Client: An arginine on a target helix sits amid the binder's contacts. What are these proteins?

Consultant: The target is ribosomal protein uS10 from the Terrabacteria group: MADKKMRITLRAYDHKLIDQTAEQIVTVAKKSGARVSGPIPLPTKKEIVTILRAVHKYKDSREQFEQRTHKRLIDVEATPKIVEVLTRLDLPAGVEVKVKQS

Client: And the starting binder is this nanobody: EVKLVESGGGLVQPGGSLRLSCAASGSDSNFDLMGWYRQTPGKQRDLVADILSDGSTEYGDSVKGRFTISRDNTKNTVYLQMNSLKPEDTAVYYCYGKLTLQGRYWGQGTQVTVSS

Here is the predicted structure of the unmutated complex.
Amino acid sequence: MADKKMRITLRAYDHKLIDQTAEQIVTVAKKSGARVSGPIPLPTKKEIVTILRAVHKYKDSREQFEQRTHKRLIDVEATPKIVEVLTRLDLPAGVEVKVKQS
Amino acid sequence: EVKLVESGGGLVQPGGSLRLSCAASGSDSNFDLMGWYRQTPGKQRDLVADILSDGSTEYGDSVKGRFTISRDNTKNTVYLQMNSLKPEDTAVYYCYGKLTLQGRYWGQGTQVTVSS
Repeated sequence: MADKKMRITLRAYDHKLIDQTAEQIVTVAKKSGARVSGPIPLPTKKEIVTILRAVHKYKDSREQFEQRTHKRLIDVEATPKIVEVLTRLDLPAGVEVKVKQS
Repeated sequence: EVKLVESGGGLVQPGGSLRLSCAASGSDSNFDLMGWYRQTPGKQRDLVADILSDGSTEYGDSVKGRFTISRDNTKNTVYLQMNSLKPEDTAVYYCYGKLTLQGRYWGQGTQVTVSS
């Protein structure tokens, strides 16, 4: 059993981007021989954003937009080789990544 | 805010040596990867060397055997010992730091000039 693991949390507004990024991380880690769990979807955070719109001739109006924050969880066995490979990996912008090692 | 400050650049004769330093400060300045890129006018930045917190290193082909990268994790500082310098090594040298699965943070650069 590995004594050390890396827990990777991804957050993004774009579900396609977060899934592509998760796949990239998992693929690289598996190619390097790591045991990988996930990506596990976590509950999506929904926010209602209300914007006041000035209607040119008439009184203001309101529009509501739903903003979704998608989350994914990946656990990776954190051998020195795996950490090296993942640290040198470049990821696309637009995905927030948090890493926790145990 | 994270700040990377390079020092040690300057003018040196061919065959000479320089030692560059780069100190990182601020929140999240405990970088997993630190290193150096260089840029000559009209070209993209090229990898010179980098080093992980565990001491694992990577070097650009043109500097292998001549340059040595090291770091002091307690000071969040990376060093580049440049020996047997050639005119082709003339460039602006940029320090960078990177956290695992994050983007790179860059310093402002330091000029190294190798000329007679």

Consultant: Numbering runs sequentially along each chain, without an antibody scheme. That arginine is the target's R88, which faces the binder's CDR2, while CDR3 reaches a neighboring hydrophobic patch. All structures here are computed, and every outcome comes from comparing predicted interfaces, with nothing measured.

Client: True or false: the binder with E58D is predicted to bind less tightly than the start.

Consultant: False; predicted binding is roughly equal. E58 in CDR2 rests against the target's R88 and forms a salt bridge with it. The shorter aspartate hardly reaches R88, so that bridge appears dispensable. The start remains the running best.

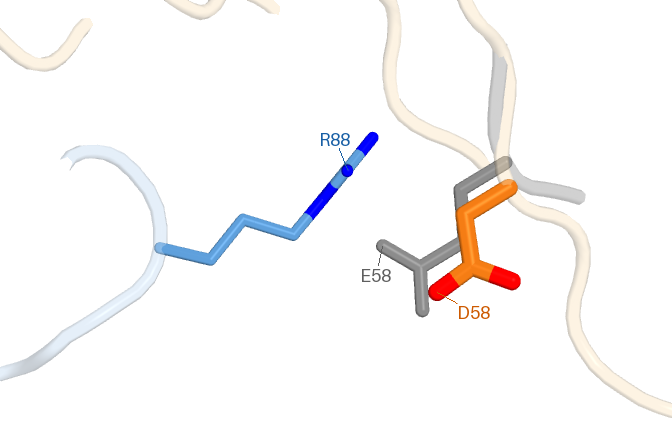
E58D beside the target's R88, with the old side chain gray, the new one orange and target residues blue. The close-ups each come from a single predicted structure, whose polar contacts are dashed; only those that persist from model to model count as bonds in the text.

Client: Is D50G predicted to be enhancing, neutral or detrimental?

Consultant: Severely detrimental. D50, also in CDR2, makes its own salt bridge to the target's R88. Glycine removes the side chain, and the model finds no reliable binding arrangement. This acid seems to matter much more than E58.

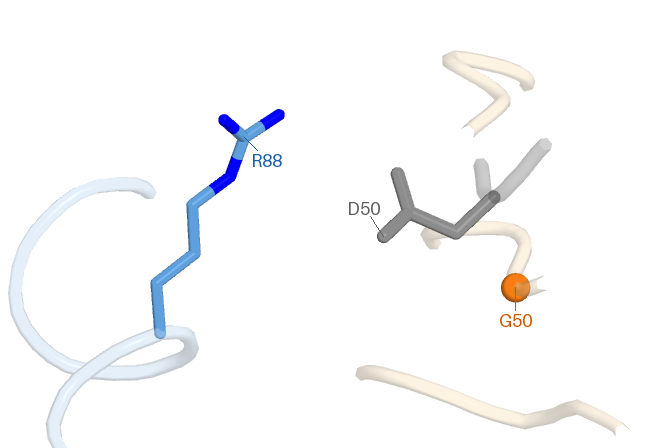
D50G with the target's R88.

Client: Which way does predicted affinity move with S56N?

Consultant: Upward. S56 in CDR2 only grazes the target's E84 and R88. Asparagine hydrogen-bonds to R88 through both its side chain and the backbone, and the longer polar group's reach plausibly explains the gain. S56N joins the running best.

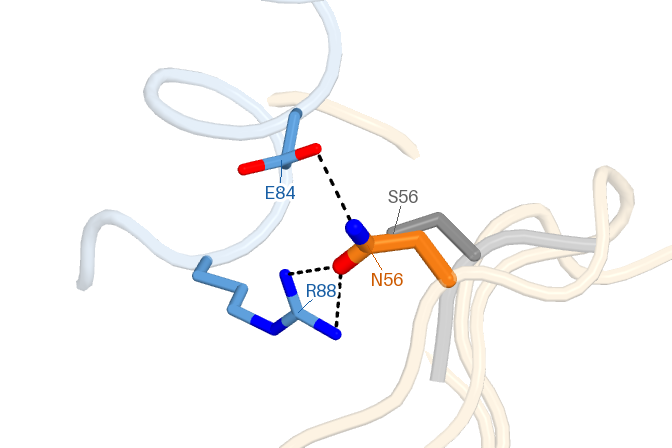
S56N with the target's E84 and R88.

Client: True or false: L101V weakens predicted binding relative to the running best.

Consultant: True, and greatly. L101 in CDR3 nestles among the target's I8, I25, L86, L91, V97 and V99. With valine, no convincing complex emerges. It is still hydrophobic, but probably too short and differently shaped for this pocket.

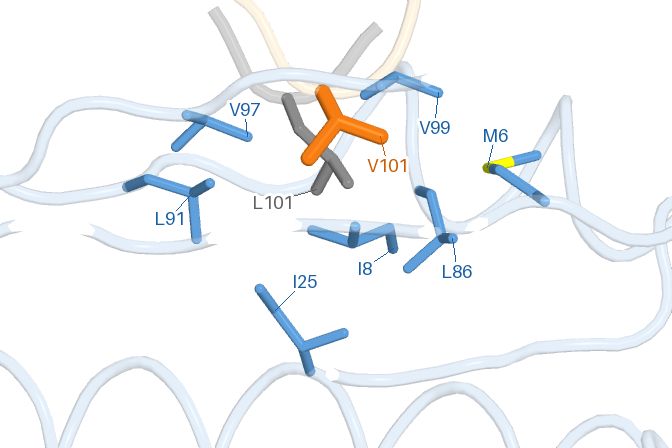
L101V among target residues including I8, I25, L86 and V97.

Client: How would you classify the predicted effect of K98L?

Consultant: Strongly detrimental. K98 in CDR3 donates hydrogen bonds to the target backbone at T87 and L89, where a helix gives way to a loop. Leucine has no side-chain donor, which may be why the model cannot place this variant with confidence.

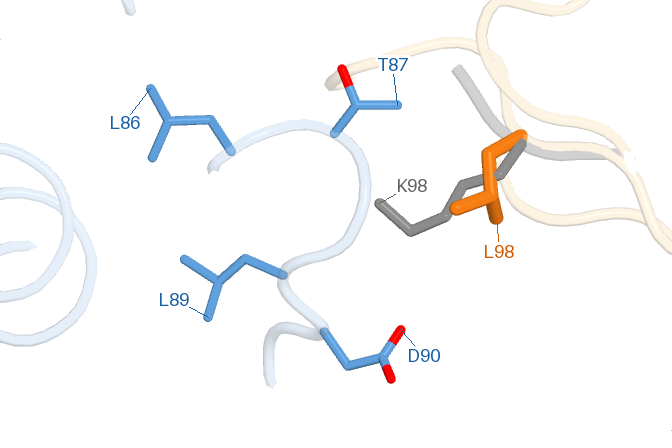
K98L, laid onto the earlier design's pose, with the target's L86, T87, L89 and D90.

Client: Where does K98T take the predicted affinity?

Consultant: Far downward. Threonine is polar but short, and merely brushes the target's T87 where lysine bonded to the backbone. The binder's R104 gains a hydrogen bond to R88's backbone and contact with D90, without making up the loss. Both replacements suggest a need for a long donor.

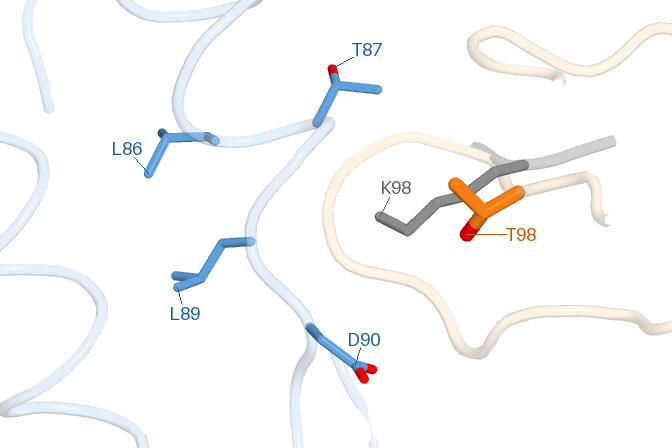
K98T with the target's L86, T87, L89 and D90.

Client: True or false: the D50Y variant is expected to bind less tightly.

Consultant: True, much less tightly. Tyrosine gives up the salt bridge to the target's R88, and its placement on the target is uncertain. Since tiny glycine and bulky tyrosine both fare badly, the missing charge is a likely common cause.

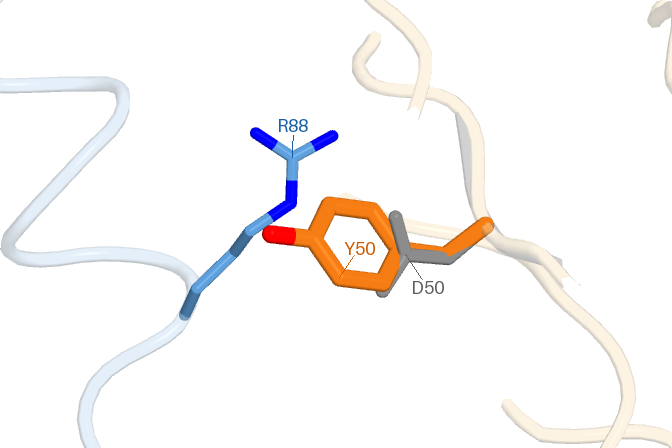
D50Y, laid onto the earlier design's pose, with the target's R88.

Client: Does the model make L99H enhancing, neutral or detrimental?

Consultant: Enhancing. Neither leucine nor histidine at this CDR3 position keeps a consistent contact with the target, so the contacts don't explain it. L99H is carried forward alongside S56N.

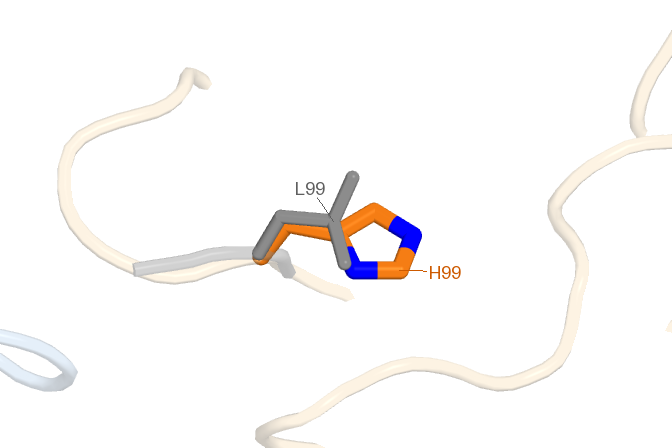
L99H, with no target residue close enough to draw.

Client: In which direction does G103P shift predicted affinity?

Consultant: Upward. This CDR3 position has no lasting target contact before or after. Proline restricts the backbone where glycine leaves it flexible, so it might steady the loop bearing L101, though that is conjecture. The running best becomes S56N+L99H+G103P.

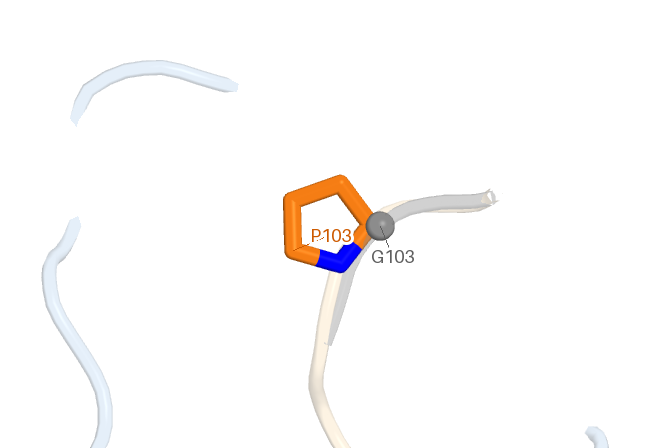
G103P, with no target residue near enough to show.

Client: True or false: L101I loosens predicted binding.

Consultant: True, by a wide margin. Leucine's fit in the target's hydrophobic pocket gives way to a complex the model cannot settle. Isoleucine is the same size but branches nearer the backbone, so shape seems to count as well as volume.

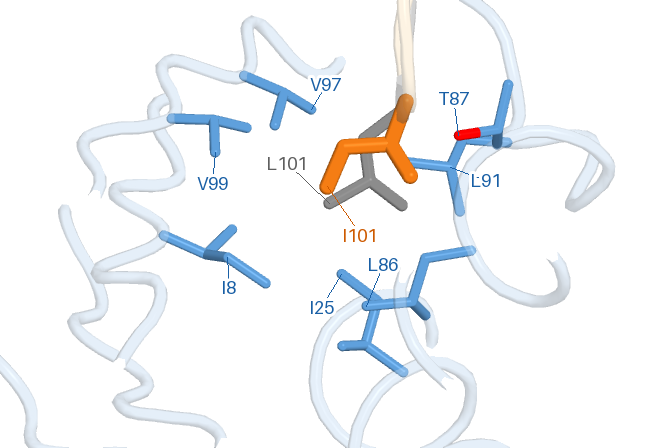
L101I among target residues including I8, I25, L91 and V99.

Client: How does the model class L101V now that H99 and P103 are in the loop?

Consultant: Heavily detrimental again. Leucine's pocket contacts are once more replaced by an uncertain placement. The neighboring edits evidently don't compensate for a shorter side chain.

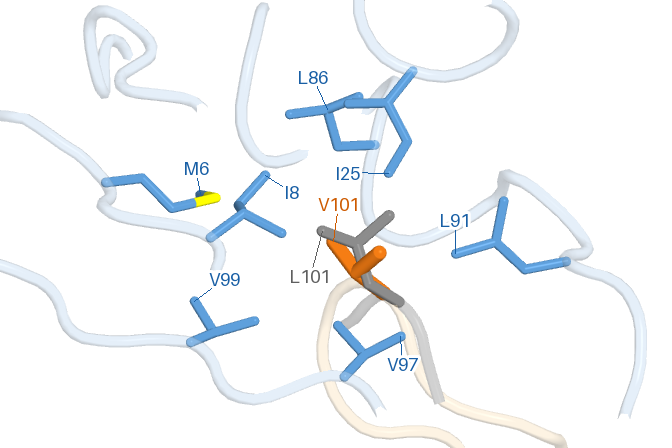
L101V among target residues including M6, I8, L86 and V97.

Client: Which way does predicted affinity go with L101F?

Consultant: Downward, though less steeply than with valine or isoleucine. Phenylalanine touches the same target pocket residues as leucine, but the binder's Q102 loses its hydrogen bond to the backbone of V97. The larger ring may fit only by nudging the loop aside.

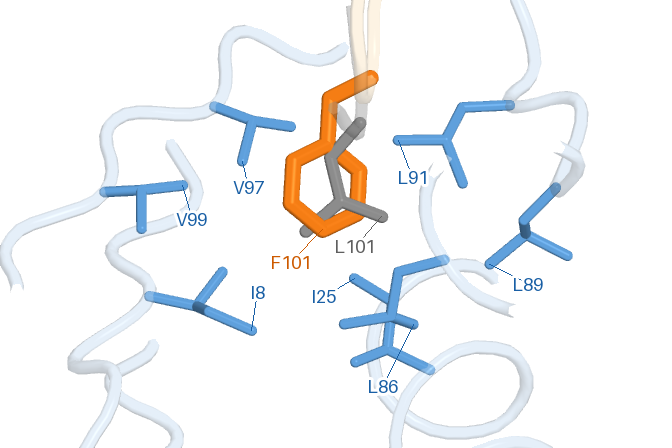
L101F among target residues including I8, I25, L86 and V97.

Client: True or false: E58Q is predicted to weaken binding.

Consultant: False; it comes out about equal. Glutamine still lies against the target's R88 but forms no salt bridge, and the binder's D50 loses its close packing with R88. As with aspartate, the bridge from position 58 looks optional. The running best keeps E58.

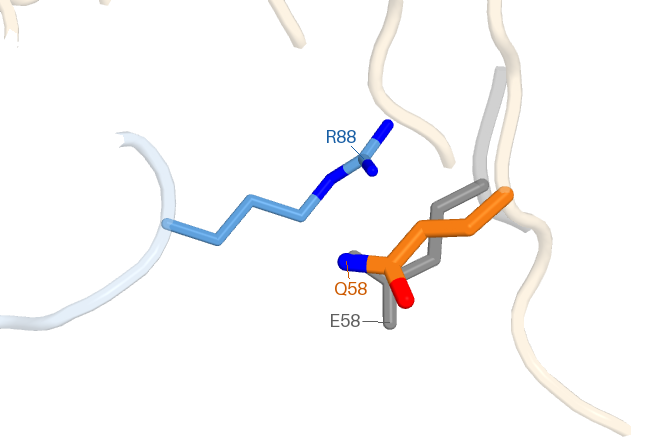
E58Q with the target's R88.

Client: Enhancing, neutral or detrimental: what is the prediction for D50T?

Consultant: Detrimental. Threonine trades aspartate's packing and salt bridge with the target's R88 for a hydrogen bond, and the binder's E58 no longer packs against that arginine. The hydrogen bond may explain why the loss is milder than with glycine or tyrosine, but it seems an incomplete substitute for charge.

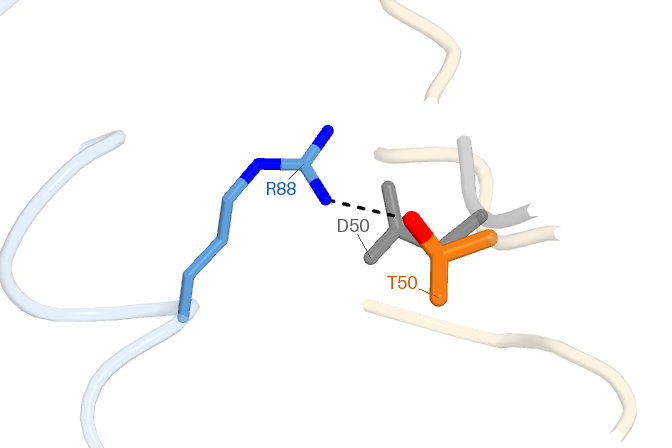
D50T with the target's R88.

Client: Where does predicted affinity head with L101S?

Consultant: Sharply downward. Of leucine's partners in the target pocket, serine keeps only V97. The binder's Q102 also loses its backbone bond to V97, while R104 gains one to R88. A small polar residue presumably leaves the greasy pocket largely empty.

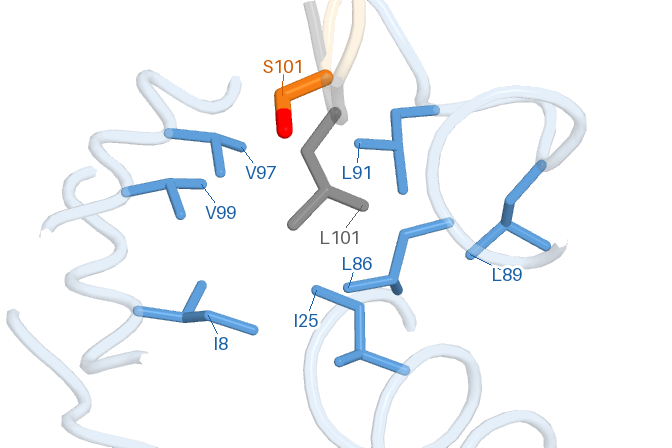
L101S among target residues including I8, I25, L91 and V97.

Client: True or false: the L52F variant is modelled as binding less tightly.

Consultant: True, far less tightly. L52 in CDR2 lies across the target's E84, T87 and R88. Phenylalanine keeps E84 and T87 but loses R88, and the binder's D50 packing and an N56 hydrogen bond to R88 go too. The ring probably disturbs how CDR2 cradles the arginine.

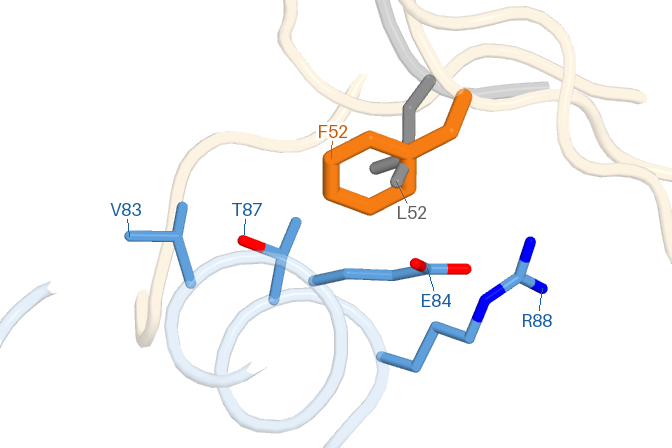
L52F with the target's V83, E84, T87 and R88.

Client: How would you classify E58R's predicted effect?

Consultant: Neutral. Arginine still leans against the target's R88, but a like charge replaces the salt bridge, and the binder's D50 loses its packing there. Tolerance of even a charge reversal suggests that position 58 contributes little. The edit isn't kept.

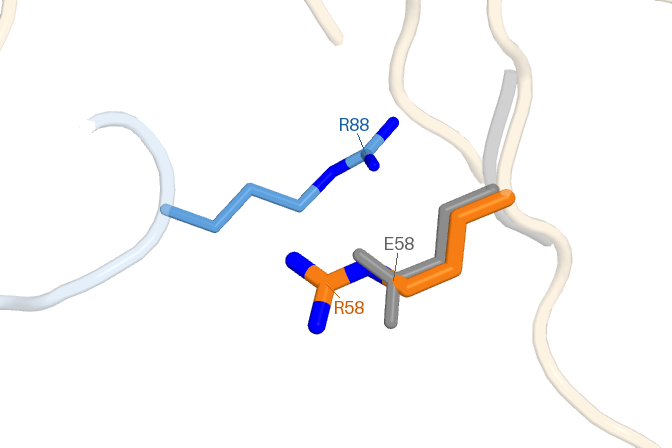
E58R with the target's R88.

Client: Which design is best overall?

Consultant: S56N+L99H+G103P, which has a confidently modelled interface and is predicted to bind far better than the start: EVKLVESGGGLVQPGGSLRLSCAASGSDSNFDLMGWYRQTPGKQRDLVADILSDGNTEYGDSVKGRFTISRDNTKNTVYLQMNSLKPEDTAVYYCYGKHTLQPRYWGQGTQVTVSS

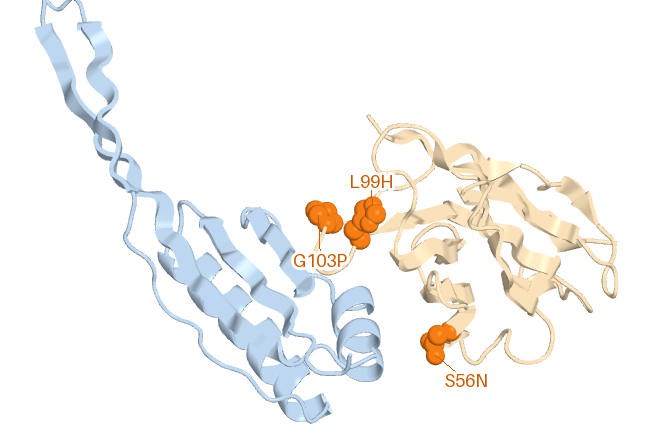
The final complex, with the target pale blue, the binder pale orange and the side chains changed from the start as orange spheres.

Client: So what does this target want from a binder?

Consultant: Around the target's R88, the predictions favor aspartate at binder position 50, leucine at 52 and asparagine at 56, which in the final design also hydrogen-bonds to the target's E84. Position 58 is permissive. In CDR3, they favor lysine at 98 to reach the target backbone at T87 and L89, and leucine at 101 to fill the hydrophobic pocket. Histidine at 99 and proline at 103 help for reasons the contacts don't reveal. The binder's L33, T100, Q102 and R104 also touch the target, but no candidate tests them.

The predictions argue against removing the charge at 50, placing an aromatic ring at 52, or using a shorter or nonpolar side chain at 98. At 101, they disfavor anything tried that is smaller, bulkier or differently branched than leucine.